# Nanobody substitutions against a polyketide cyclase

The target is a polyketide cyclase.

Target sequence: MWTYEHSVETQADADAVFALFSDVSRWPQWNSGVERMELDGPFAAGTGGTMTIPGGETMASKLIWVEEGHGFEDETAVPDAGVVVRVRHTLEAVDGGGTRITFHCAVDGPGAAEVGAMVTADFPEVMAALGALAEGAR

Starting nanobody, numbered sequentially rather than by an antibody scheme: EVQLVESGGGLVQPGGSLTLSCAASGFDISYFTLAWYRQAPGKKRELVAYITPSGGTNYMKSVKGRFTISRDNAKNSVYLQMNSLRAEDTAVYYCAAYEKYRYRFYWGQGTLVTVSS

Nothing here is measured: all structures and outcomes are computed predictions.

## 1. Y98->I

Y98, in the binder's CDR3 loop, rests against the target's helical residues M118 and V119. Could Y98->I weaken the interaction?

Yes, it likely weakens it greatly. The variant cannot be placed reliably on the target, perhaps because a shorter, branched side chain cannot fill the ring's space. The starting design remains the template, the best design so far and the basis for the next substitution.

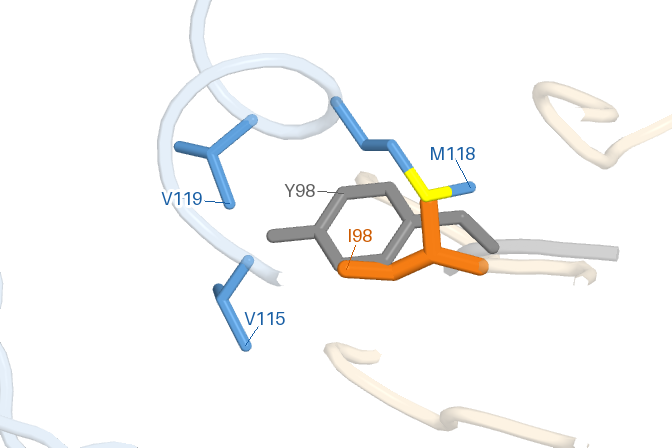
Y98->I, with the old side chain in gray, the new one in orange and target residues V115, M118 and V119 in blue. In every panel, a dashed line is a polar contact in that particular model; the discussion ignores those that don't recur across predictions.

## 2. Y98->F

Is the interaction likely to be reinforced by Y98->F, which removes the hydroxyl from the ring lying against target M118 and V119?

Yes, it is likely reinforced, and this variant becomes the template. F98 keeps both contacts, and both it and binder Y103 now reach target V115. This nonpolar patch probably suits a ring with no polar group to bury.

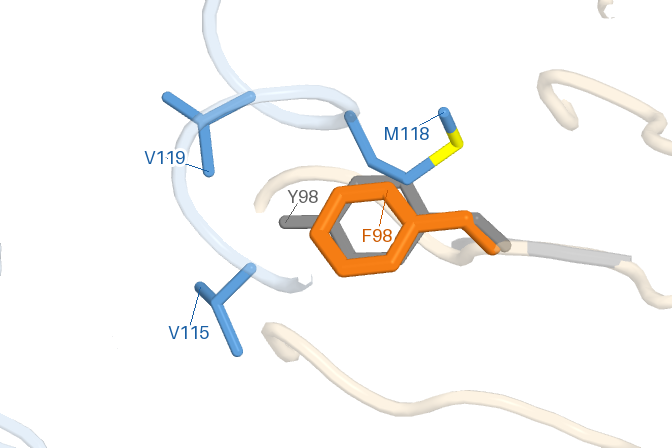
Y98->F beside target V115, M118 and V119.

## 3. Y103->L

Y103 in CDR3 spans the target's strand residues T76, V78 and V85 and helical residues V115 and V119. Does Y103->L weaken the interaction?

Yes, it is predicted to, so the template keeps Y103. Leucine retains target V78 and V115 and adds V83, but gives up T76, V85 and V119. It seems too small to bridge strands and helix as fully as the ring does.

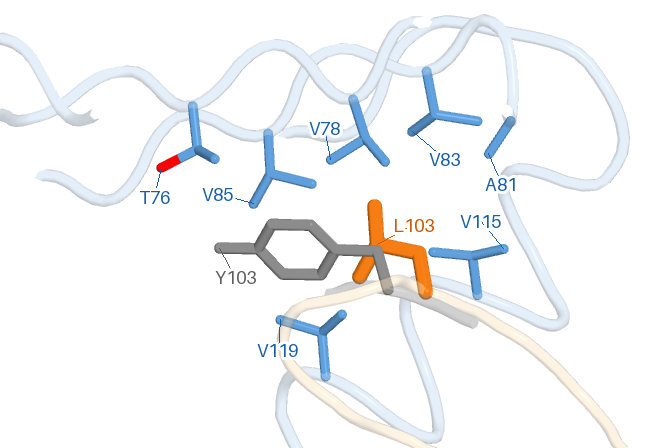
Y103->L among target T76, V78, V83, V85, V115 and V119.

## 4. T52->R

T52 in CDR2 sits against target A121, D122 and E125 and hydrogen-bonds to E125. Is this binder improved by T52->R?

It appears not; predicted binding worsens sharply, and T52 stays. Arginine only grazes D122 and E125. Binder G56 also loses its backbone hydrogen bond to E125, and binder K100 its packing against D122. Although its charge complements these acids, arginine is probably too long for a spot so close to the helix.

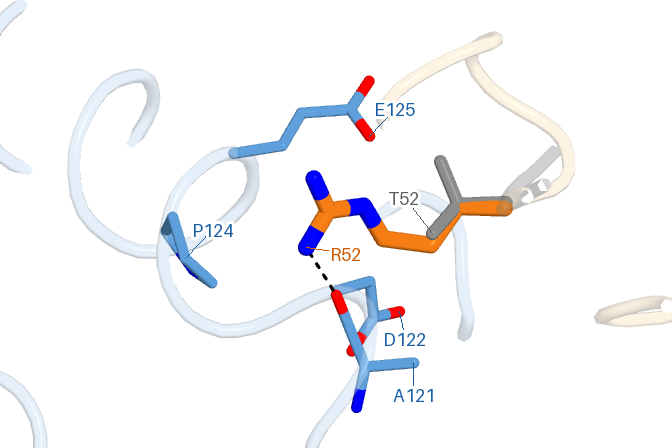
T52->R near target A121, D122 and E125.

## 5. F105->I

F105 in CDR3 covers the target's helical residues E114, V115 and M118. Is F105->I tolerated without loss of affinity?

No, much of the predicted affinity is lost, and the template is unchanged. Isoleucine touches the same three residues, and some contacts even form elsewhere, so the contacts do not explain the drop. A flat ring may cover this surface better than a branched chain.

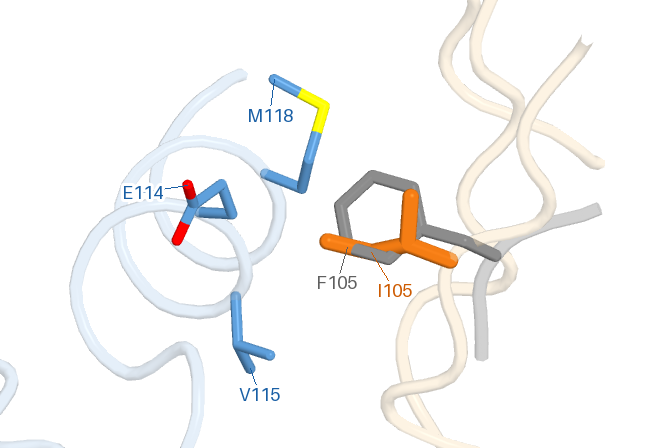
F105->I against target E114, V115 and M118.

## 6. R102->L

R102 in CDR3 lies along target I53, E57 and M59, forming a salt bridge with E57. Is R102->L an upgrade over the template?

Yes, it is a predicted upgrade and is carried forward. Leucine touches the same strand residues plus T58, while binder R104 takes over the salt bridge. Binder Y37 gains target E114 and binder Y103 gains M59, although F98 and Y103 lose target V115, and Y101 loses target I53. Leucine plausibly suits the nonpolar I53 and M59 while its neighbor supplies the charge.

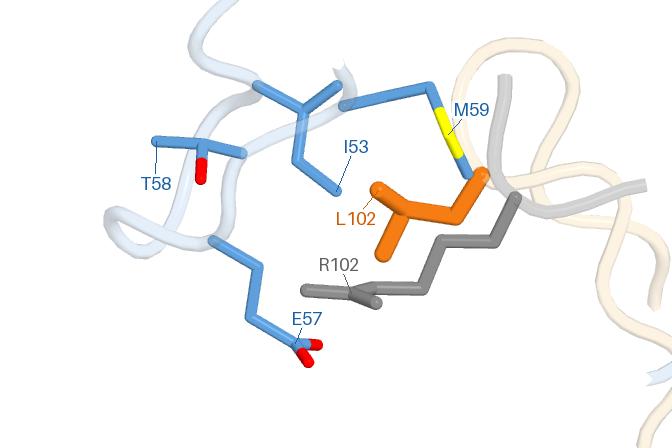
R102->L alongside target I53, E57, T58 and M59.

## 7. F105->V

Could F105->V, replacing the binder's ring over target E114, V115 and M118, weaken the interaction?

Yes, it likely weakens it severely, so F105 stays. No dependable binding arrangement emerges. Together with the isoleucine result, this suggests that the position needs a broad side chain as well as a hydrophobic one.

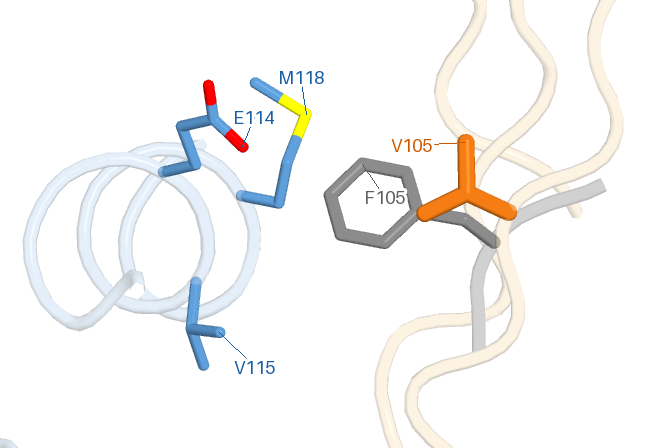
F105->V with target E114, V115 and M118.

## 8. R104->Y

In the template, R104 of CDR3 forms the salt bridge with target E57. Is the interaction likely to be reinforced by R104->Y?

No, it is likely undermined badly, and R104 is retained. Tyrosine hydrogen-bonds to E57, while binder Y37 and F105 lose contact with target E114 and V115, respectively. A neutral hydrogen bond is probably a poor replacement for the charge pair.

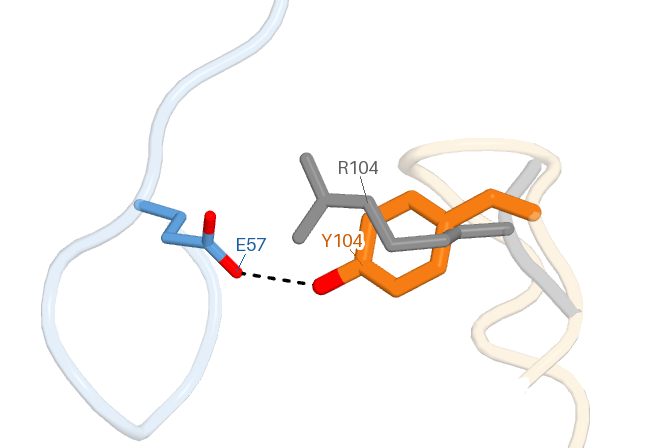
R104->Y next to target E57.

## 9. S54->T

S54 in CDR2 touches target E125. Does S54->T weaken the interaction between binder and target?

No, the modelled interaction is essentially unaffected, and the template keeps serine. Threonine forms a hydrogen bond to E125, and binder Y101 regains target I53. The new bond may add little because E125 already has partners in binder T52 and G56.

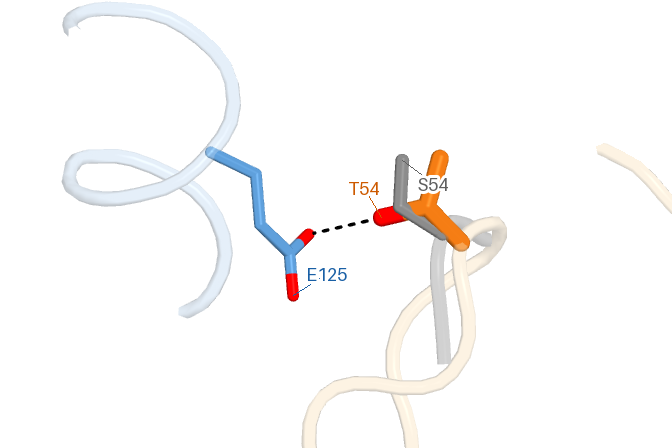
S54->T next to target E125.

## 10. R104->G

Is this binder improved by R104->G, which removes the side chain paired with target E57?

It appears not; predicted binding is far worse, and the template stands. The variant's position on the target is too uncertain to describe contacts. Like tyrosine, glycine lacks the positive charge, a likely shared cause, and it may also loosen the loop.

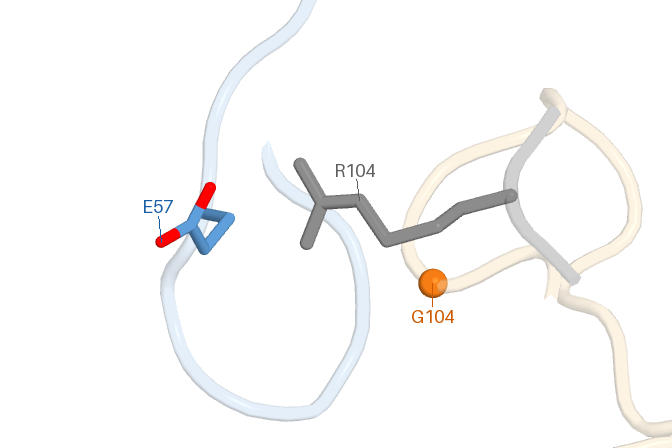
R104->G near target E57.

## 11. F98->I

The binder's F98 now contacts target M118 and V119. Is F98->I tolerated without loss of affinity?

No, a large loss is expected, so F98 remains. As with isoleucine in the first variant, the prediction yields no trustworthy complex. Both tyrosine and phenylalanine outperform it, which points to a need for an aromatic ring here.

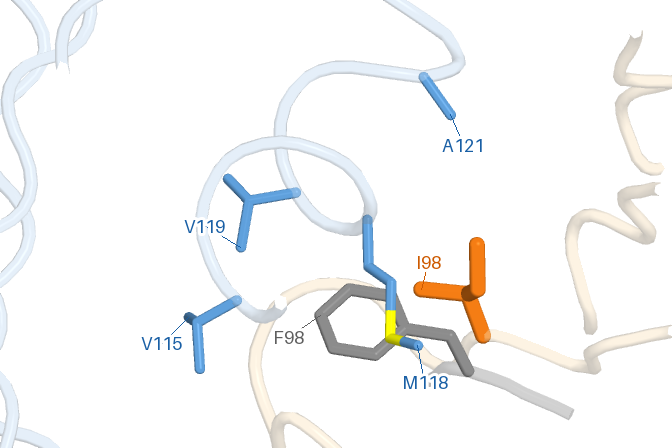
F98->I beside target V115, M118, V119 and A121.

## 12. Y31->L

Y31 in the binder's CDR1 leans on P54 in a target loop. Is Y31->L an upgrade over the template for binding?

Yes, it is a computed upgrade, and the variant becomes the template. Leucine keeps P54 and adds target G33. The more compact side chain may settle more easily between these two loops.

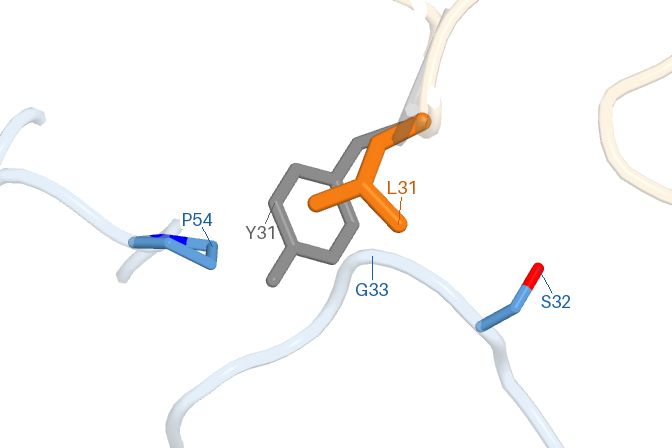
Y31->L near target S32, G33 and P54.

## 13. T52->G

Binder T52 contacts target A121, D122 and E125, with a hydrogen bond to the last. Could T52->G weaken the interaction?

Yes, it likely weakens it by a wide margin, and threonine stays. Glycine makes no consistent contact with the target. Since arginine also fares poorly, the site seems to call for a small side chain that can both pack and hydrogen-bond.

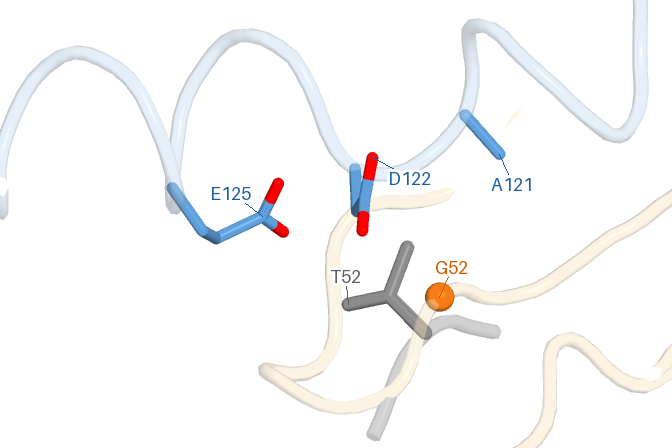
T52->G with target A121, D122 and E125.

## 14. Y101->G

Y101 in CDR3 hydrogen-bonds to target N31 and nestles among N31, G33, V34, M51 and I53. Is the interaction likely to be reinforced by Y101->G?

No, it is likely undermined heavily, so the template keeps Y101. Glycine merely brushes target I53 and M59. Losing both the ring's packing and its hydrogen bond probably outweighs new contacts elsewhere, though this variant cannot separate the two losses.

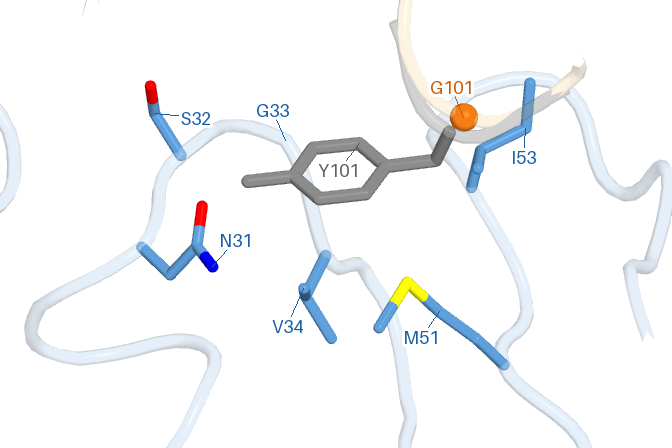
Y101->G among target N31, G33, V34, M51 and I53.

## 15. G56->Y

G56 in CDR2 hydrogen-bonds to target E125 through its backbone. Does G56->Y weaken the interaction?

Yes, the predicted interaction is much weaker, and G56 is kept. Tyrosine makes only glancing contact with E125. Binder T52 and S54 stop packing against that glutamate, although S54 gains a hydrogen bond to it. The added bulk probably disturbs the loop's close fit.

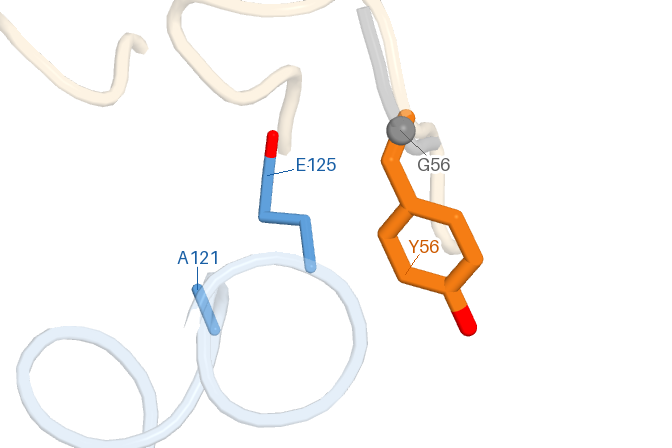
G56->Y near target A121 and E125.

## What does this target want from a binder?

The best design is variant 12, which carries Y31->L + Y98->F + R102->L. Its interface is modelled with confidence, and it is predicted to bind far better than the starting nanobody.

Its sequence: EVQLVESGGGLVQPGGSLTLSCAASGFDISLFTLAWYRQAPGKKRELVAYITPSGGTNYMKSVKGRFTISRDNAKNSVYLQMNSLRAEDTAVYYCAAFEKYLYRFYWGQGTLVTVSS

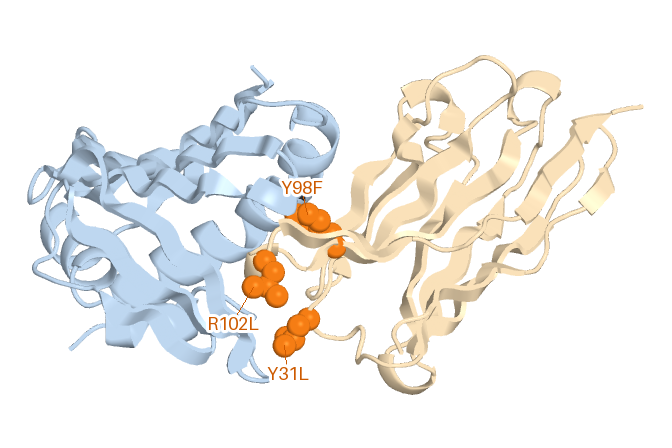
The whole final complex, with the target in pale blue, the binder in pale orange and side chains that differ from the start as orange spheres.

The predictions favor an interface carried largely by aromatic CDR3 residues. Phenylalanines at binder positions 98 and 105 cover the target helix around M118, Y103 links that helix to the strands, and Y101 adds packing and a hydrogen bond at target N31. Leucine is preferred at binder position 102, against target I53 and M59, and at 31, against target G33 and P54.

At the target's acidic residues, the predictions favor well-placed polar partners. With leucine at 102, binder R104 should keep its charge for target E57, while a small threonine at 52 and glycine at 56 let CDR2 hydrogen-bond to target E125. Binder R45 and K100 form modelled salt bridges with target E114 and D122, though no variant tests them.

The substitutions to avoid, by these predictions, are aliphatic replacements for the rings at 98, 103 and 105, glycine at 52 or 101, a neutral residue at 104, and bulky side chains at 52 or 56.